# An Antibody Fv Against a Glutaredoxin Family Protein

The starting design is an antibody Fv that sits on a glutaredoxin family protein from Lentisphaerota, mainly through its heavy-chain loops. All structures and effects on binding here are computed predictions, not measurements.

Target: MLHVYGMKECPHCRNAIKWLDDHKVPYVYLEVADQPEPIVKKLIEVNGGTDWVVPTFEFIGKWIPGEVFDPVKFEERLILIGAYTNRR

Starting design: VH: DVKLVESGGGLVKPGGSLKLSCAASGFTVSRFRMSWVRQTPEKRLEWVAIIRYDESEKYYSDSVKGRFTISRDNAKNTLYLQMSSLKSEDTAMYYCTRGGNFGPGPYSFLYWGQGTSVTVSS VL: DIQMTQSPASLSASVGETVTITCRASGNINNSLAWYQQKQGKSPQLLVYNAKNLADGVPSRFSGSGSGTQYSLKINSLQPEDFGSYYCQHSNSSSSTFGGGTKLEIK

Predicted complex (target, then binder):
């Protein structure tokens, strides 16, 4: 299941969650401030080693680092990590 | 709700010391990069210090390096600024700040306290 | 360290006018720039981050632009609540630098 690491005040997190809801992608939302220290360290590592950035996504050990929300880029990245399939 | 409340400012003579506190609520200080920023009487904004969430890295502006120490107490959810060897040019309103940590980076100062005033004069 | 040169230092304008405030960085800052508004007696408030992104609750009459070393804040159709001081800011993981500020006054 896709893990969404976020913060409630983050507009890019809200936009990503709306996209996931609209496309019926199952996910677990995880507030970064509530996460154990090893998870926070992993989030920093995925985002370049200096600080954590949200939204950050994880699916079966594959990671998408934090960026400004872009629905086209987000869809492409979810397909790449196997979390979404665009079927016609 | 995120809230930052500074305290500990006051009047102090040159060469003196002062410790500022910033009580945080609505978030866990131990997860965030935090900063002190000051505003001079001339209304210039000057960055003072930054601390990484795990205290592994602390950075200071050249104007305060060697005189000021940023720290935190995670049990009290509180950020500190220990100021020593104070000079008249350290006179300012001191703000505690936290970044947003979203979009392309955590380095905008999204949350500010109301400030605590420090006056250094003879 | 990067230095930020902000202009103008002060600006008078009427309600309904459009104004532009500029910041120049001493080197390329790759859009790592923010804009703040400060009303008298209040703390600064974030308006724009990453050069172009509006913070939550900021009216769309505000816009940020620029790249490289040149950045601008534009305020369309000024409202009475827009008068105050404005600051640009560059920051990275280890330091931060503010522009000198712009005081925006009602004409």
């Amino acid at each position: 299941m896709l893990h969404v690491y976020g913060m409630k005040e983050c507009p890019h997190c809200r936009n990503a969650i709306k996209w996931l809801d609209d496309h019926k992608v199952p996910y677990v939302y995880l507030e970064v401030a509530d996460q154990p220290e090893p998870i926070v360290k992993k989030l920093i590592e995925v985002n370049g080693g200096t600080d954590w950035v949200v939204p950050t996504f994880e699916f079966i050990g594959k990671w998408i680092p934090g960026e400004v929300f872009d629905p086209v880029k987000f869809e492409e990245r979810l397909i790449l990590i196997g979390a979404y399939t665009n079927r016609r | 709700d995120v809230k930052l409340v500074e305290s500990g400012g006051g009047l102090v003579k040159p060469g003196g010391s002062l410790k500022l506190s910033c009580a945080a609520s609505g978030f866990t200080v131990s997860r965030f990069r935090m900063s002190w920023v000051r505003q001079t009487p001339e209304k210039r904004l000057e960055w003072v210090a930054i601390i990484r969430y795990d205290e592994s890295e602390k950075y200071y502006s050249d104007s305060v390096k060697g005189r000021f120490t940023i720290s935190r107490d995670n049990a009290k959810n509180t950020l500190y600024l220990q100021m020593s060897s104070l000079k008249s040019e350290d006179t300012a309103m001191y703000y505690c700040t936290r970044g947003g940590n979203f979009g392309p980076g955590p380095y905008s100062f999204l949350y500010w306290g109301q400030g605590t005033s420090v006056t250094v004069s003879s | 360290d990067i230095q930020m040169t902000q202009s103008p230092a002060s600006l008078s304008a009427s309600v309904g006018e459009t104004v532009t405030i500029t910041c120049r960085a001493s080197g390329n800052i790759n859009n790592s720039l923010a804009w703040y508004q400060q009303k008298q007696g209040k703390s600064p408030q974030l308006l724009v981050y990453n050069a172009k992104n509006l913070a939550d609750g900021v009216p769309s009459r505000f816009s940020g632009s620029g790249s490289g070393t040149q950045y601008s804040l534009k305020i369309n159709s000024l409202q009475p609540e827009d008068f105050g001081s404005y600051y640009c800011q560059h920051s990275n993981s280890s330091s931060s630098t503010f522009g000198g500020g712009t005081k925006l006054e009602i004409k």

Binder residues carry H: or L: for the heavy or light chain, and target residues have no prefix. Numbering is sequential along each chain.

H:Arg31, H:Phe32 and H:Tyr53 cover a patch around Ala33, Glu37 and Trp52. CDR-H3 pairs with the backbone of Val54, while the light chain reaches His12, Arg14 and Thr50.

## CDR-H3 and CDR-H2

The first mutant combines H:G105A, at a glycine grazing Val53, with H:P106L, at a proline resting on Asp51. Set against the starting design, its predicted binding is indistinguishable. Leucine still meets Asp51, suggesting that this contact does not require proline.

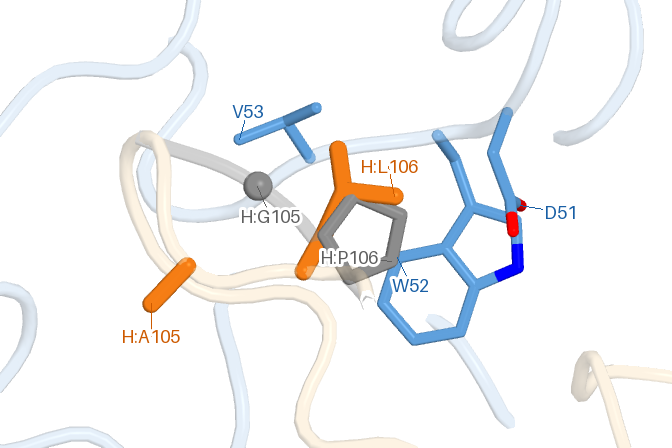
H:P106L and H:G105A near Asp51, Trp52 and Val53, with old side chains gray, new ones orange and target residues blue. Each close-up shows one of several predicted models, with close polar atoms joined by dashes; some don't hold up in repeat predictions, and the text doesn't count them.

H:E55G changes a residue without steady contact, and H:G100S one that brushes Met7. Together they shift predicted binding favorably and become the running best. Neither gains a contact, though H:Pro106 now meets Val53, so the cause is unclear.

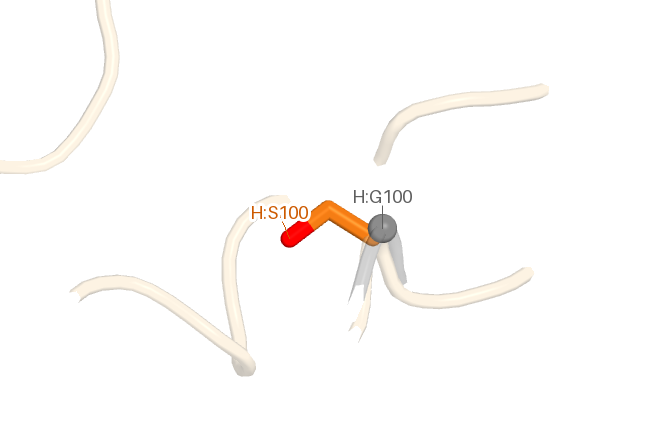
H:G100S, with no target residue close enough to draw.

## The Glu37 and Glu9 patches

H:Arg31 touches Ala33, hydrogen-bonds to the Gln35 backbone and forms a salt bridge with Glu37, while H:Arg98 pairs with Glu9. Given H:R31F and H:R98D, the mutant is expected to fall far short of the running best. No reliable pose emerges, but replacing positive charges beside glutamates, once with an acid, plausibly spoils the electrostatic match.

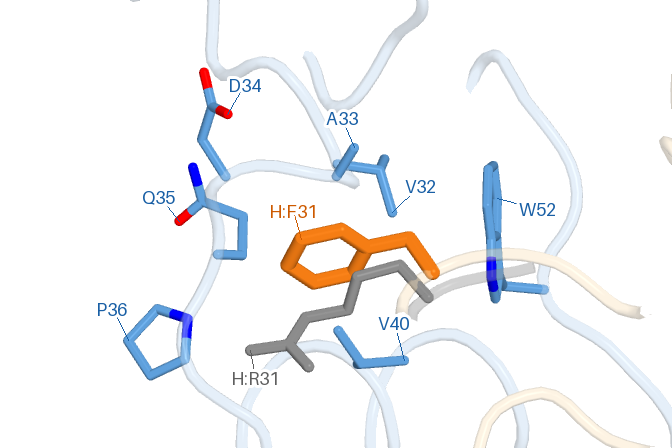
H:R31F laid onto the earlier design's pose, near Ala33, Gln35 and Trp52.

H:R31F is next paired with H:Y53L, at a tyrosine that hydrogen-bonds to Glu37 and lies against Val40 and Ile44. Predicted binding is far inferior. Phenylalanine meets Glu37 and Val40, and leucine meets Ile44 and Asp51. Both acids thus face nonpolar groups, probably a poor exchange for polar bonds.

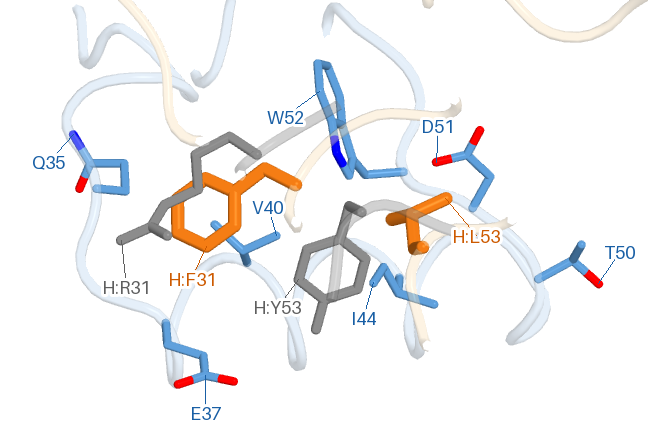
H:R31F and H:Y53L near Glu37, Val40, Ile44 and Asp51.

H:R31G removes the same arginine side chain, and H:Y111N replaces a hydrogen-bond partner of Glu9. Modelled binding shifts sharply for the worse. Glycine keeps only the backbone hydrogen bond to Trp52, and asparagine loses Glu9, so either loss could contribute.

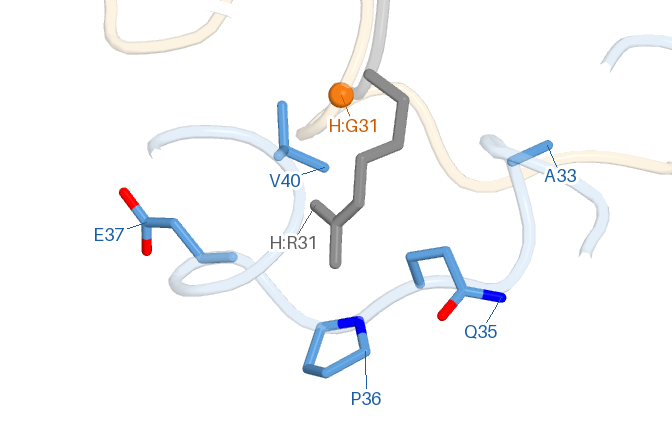
H:R31G near Ala33, Gln35 and Glu37.

H:R31V and H:R98Q replace both arginines, H:F32S removes a ring lying against Met7, Ala33 and Trp52, and L:S93T alters a faint Thr50 contact. This mutant is expected to trail the running best badly. Both salt bridges vanish and serine only grazes Trp52, suggesting losses in both charge pairing and burial.

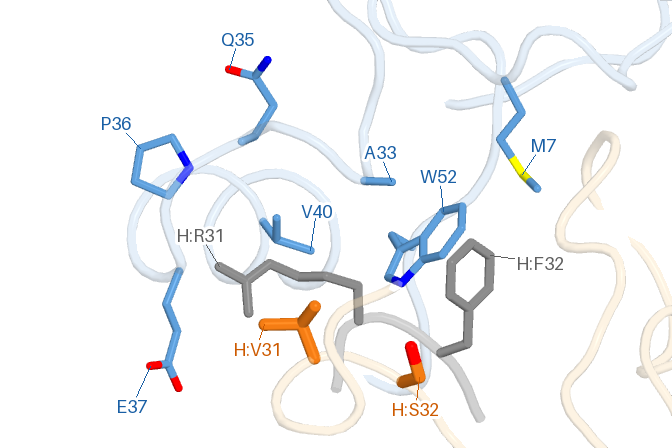
H:R31V and H:F32S near Met7, Glu37 and Trp52.

## Around His12, Val68 and Thr50

H:P104I changes a Val68 contact, H:Y111K a Glu9 partner, L:Y49N a hydrogen-bond partner of His12, and L:N53T a residue skimming His12 and Val68. Predicted binding is inferior. Isoleucine moves to Gly66 and Glu67, lysine pairs with Glu9, and threonine meets Pro11 and His12. These gains apparently fail to offset lost polar bonds to His12 and Glu37.

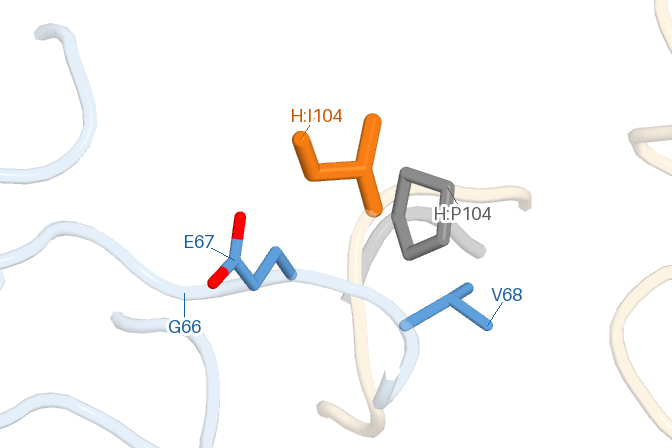
H:P104I near Gly66, Glu67 and Val68.

H:G105N alters a glycine now without steady contact, and H:Y107N a tyrosine brushing Thr50 and Asp51. They leave computed binding about where it was, and neither is kept. The asparagines make no steady contact, consistent with peripheral positions.

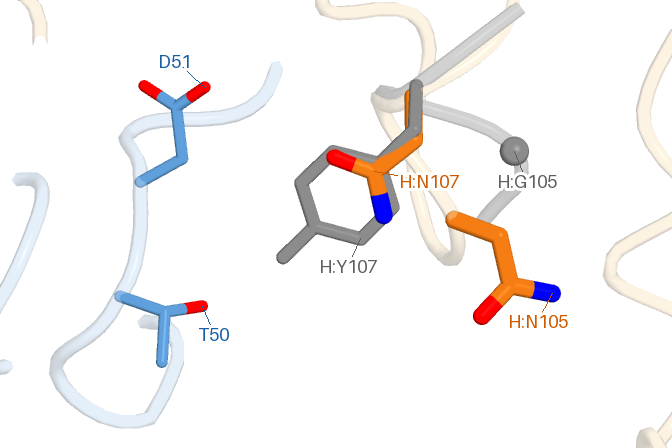
H:Y107N and H:G105N near Thr50 and Asp51.

H:Ser108 has no steady contact, and L:Asn53 only skims His12 and Val68. Given H:S108A and L:N53F, the mutant is expected to surpass the running best, and both mutations are carried forward. Phenylalanine settles against His12 and Val68, a plausible source of the gain, although it is not tested alone. The improvement comes despite lost polar bonds to Glu37 and Asp51, including the H:Arg31 salt bridge.

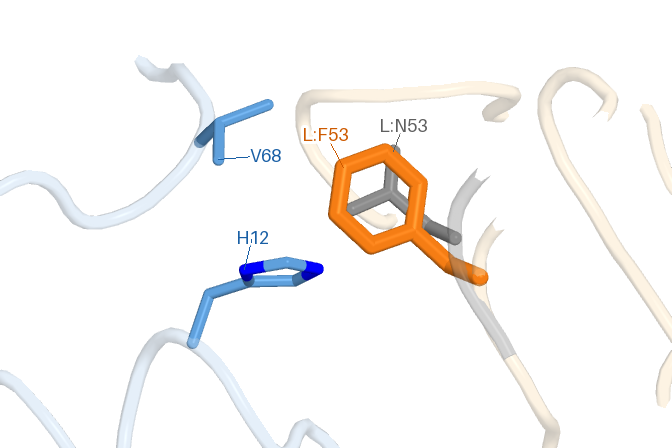
L:N53F near His12 and Val68.

## The Met7 surface and its neighbors

H:T28V and H:S100I change residues grazing Ala33 and Met7, respectively. With them, H:F32L replaces the ring on Met7, Ala33 and Trp52, and L:D56L the acid paired with Arg14. Predicted binding is far inferior. H:Leu32 keeps only Trp52 and the Arg14 salt bridge disappears, both likely costs.

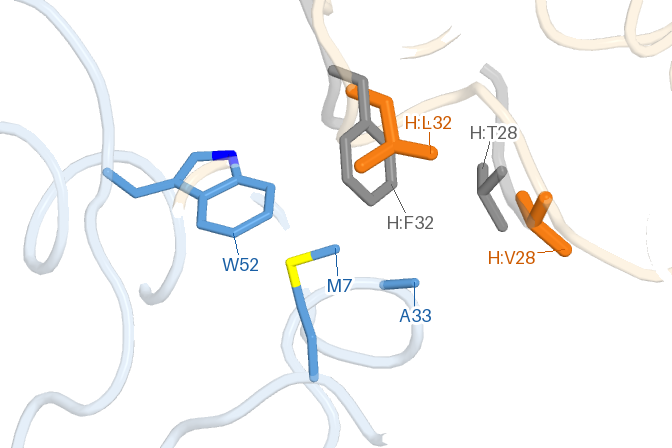
H:F32L and H:T28V near Met7, Ala33 and Trp52.

H:F102L replaces a ring covering Met7, Glu9, Cys10 and Pro11. It comes with H:R31T, at the Gln35 partner, and H:S100I and H:L110K, at light contacts with Met7 and Glu9. Modelled binding drops steeply. Leucine retains only Cys10, threonine misses Gln35, and H:Gly103 loses its backbone bond to Val54, suggesting a less well seated CDR-H3.

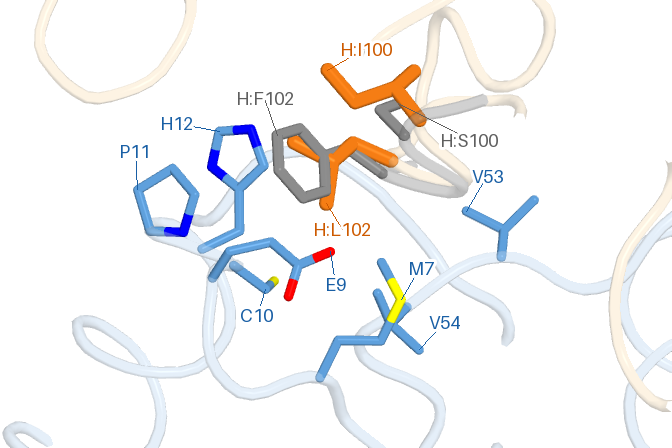
H:F102L and H:S100I near Met7, Cys10, Pro11 and Val54.

H:F102W enlarges that ring, alongside H:R98K at the Glu9 salt bridge, L:Y49D at the His12 hydrogen bond and L:S93A beside Thr50. The mutant is expected to fall far below the running best. Tryptophan adds His12 and Val54, and lysine keeps Glu9, but aspartate loses His12. The contacts do not readily explain so large a drop.

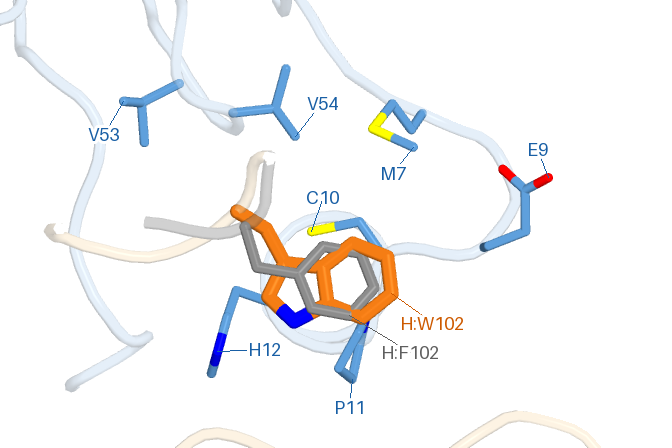
H:F102W near Cys10, Pro11, His12 and Val54.

L:F53N removes the ring on His12 and Val68, while H:T28K, H:S100G and H:Y107G alter faint contacts with Ala33, Met7 and the Thr50 loop. Predicted binding is far inferior. Asparagine holds only Val68, lysine finds no steady partner, and H:Arg33 loses its bonds to Thr50 and Asp51. Undoing mutations from both earlier gains may be responsible.

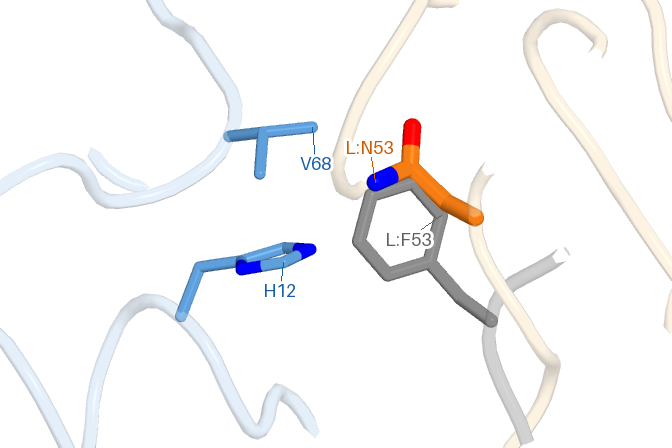
L:F53N near His12 and Val68.

H:F102W returns with H:R31Q at the Gln35 partner, H:L110N beside Glu9 and L:D56Q at the Arg14 salt bridge. Together they shift computed binding very unfavorably. Tryptophan keeps the old ring's contacts and adds Val54, but the Gln35 and Arg14 bonds are gone, which may outweigh any extra packing.

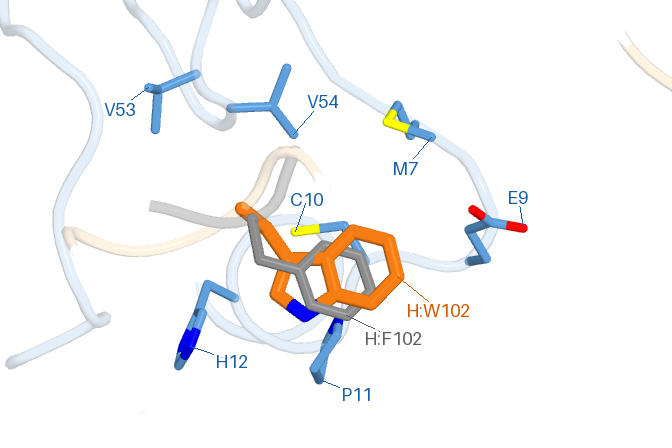
H:F102W near Met7, Glu9, Pro11 and Val54.

## The edges at Ala33 and Thr50

H:T28K and L:S93Y change residues grazing Ala33 and Thr50, while H:V29F and H:F109I change residues without steady contact. The mutant is expected to surpass the running best, and it takes over. Lysine now lies against Ala33 and tyrosine against Thr50. H:Tyr53, H:Asn101 and H:Tyr107 gain hydrogen bonds, although H:Arg33 loses its polar contacts. Fuller packing at the edges may help, but no single mutation can be credited.

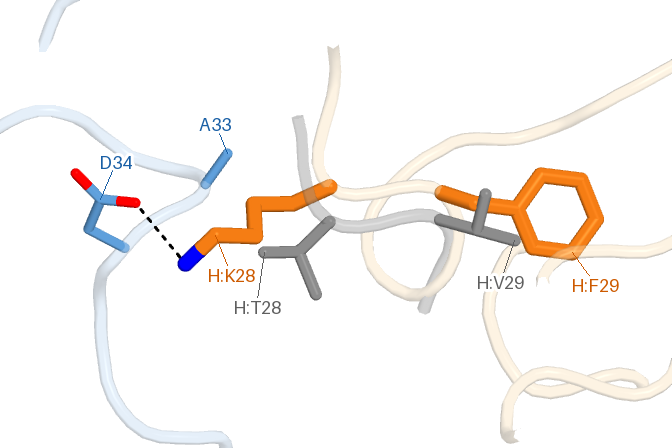
H:T28K and H:V29F near Ala33 and Asp34.

H:R52G removes a side chain skimming Ile44, Gly49 and Thr50, and H:Y107N replaces the tyrosine now hydrogen-bonded to Thr50. Predicted binding is indistinguishable, so the running best stands. Neither new residue makes steady contact, suggesting that the old contacts are dispensable or offset by new packing elsewhere.

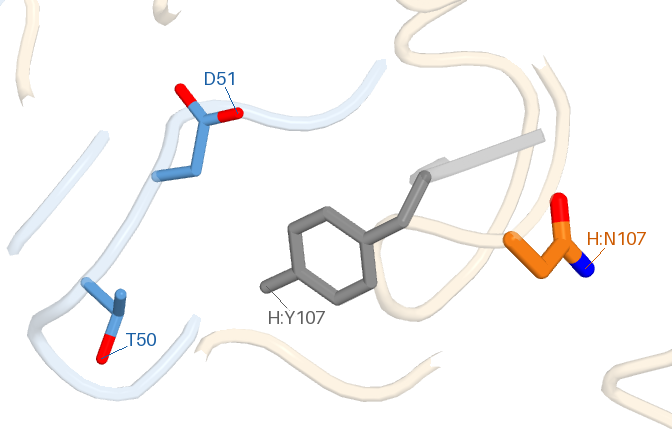
H:Y107N near Thr50 and Asp51.

## The whole interface

The best design carries H:T28K, H:V29F, H:E55G, H:G100S, H:S108A, H:F109I, L:N53F and L:S93Y. Its interface is confidently modelled, and it is predicted to bind far better than the start.

Final design: VH: DVKLVESGGGLVKPGGSLKLSCAASGFKFSRFRMSWVRQTPEKRLEWVAIIRYDGSEKYYSDSVKGRFTISRDNAKNTLYLQMSSLKSEDTAMYYCTRGSNFGPGPYAILYWGQGTSVTVSS VL: DIQMTQSPASLSASVGETVTITCRASGNINNSLAWYQQKQGKSPQLLVYNAKFLADGVPSRFSGSGSGTQYSLKINSLQPEDFGSYYCQHSNYSSSTFGGGTKLEIK

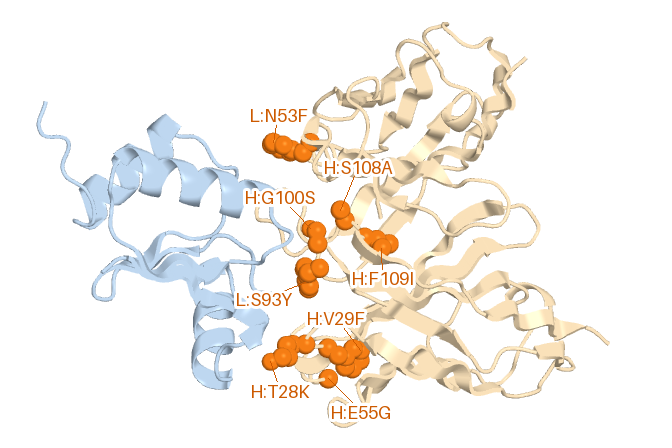
The final complex, with the target pale blue, the binder pale orange and side chains that differ from the start as orange spheres.

The predictions favor keeping the original core: H:Arg31 reaching the Gln35 backbone, H:Phe32 and H:Phe102 covering the surface around Met7, H:Tyr53 against Glu37, Val40 and Ile44, and CDR-H3 paired with the Val54 backbone. They also favor complementary polar partners, with H:Arg98 and H:Tyr111 at Glu9, L:Tyr49 at His12 and L:Asp56 at Arg14. At the edges, predicted gains accompany aromatic rings, L:Phe53 against His12 and Val68 and L:Tyr93 against Thr50, while H:Arg52 and heavy-chain positions 105 to 107 tolerate some change.

The predictions disfavor replacing H:Arg31, shrinking H:Phe32, resizing H:Phe102 or removing the charges that face Glu9 and Arg14. Because every mutant combines mutations, these preferences remain inferences, best supported where different replacements at one position fare alike.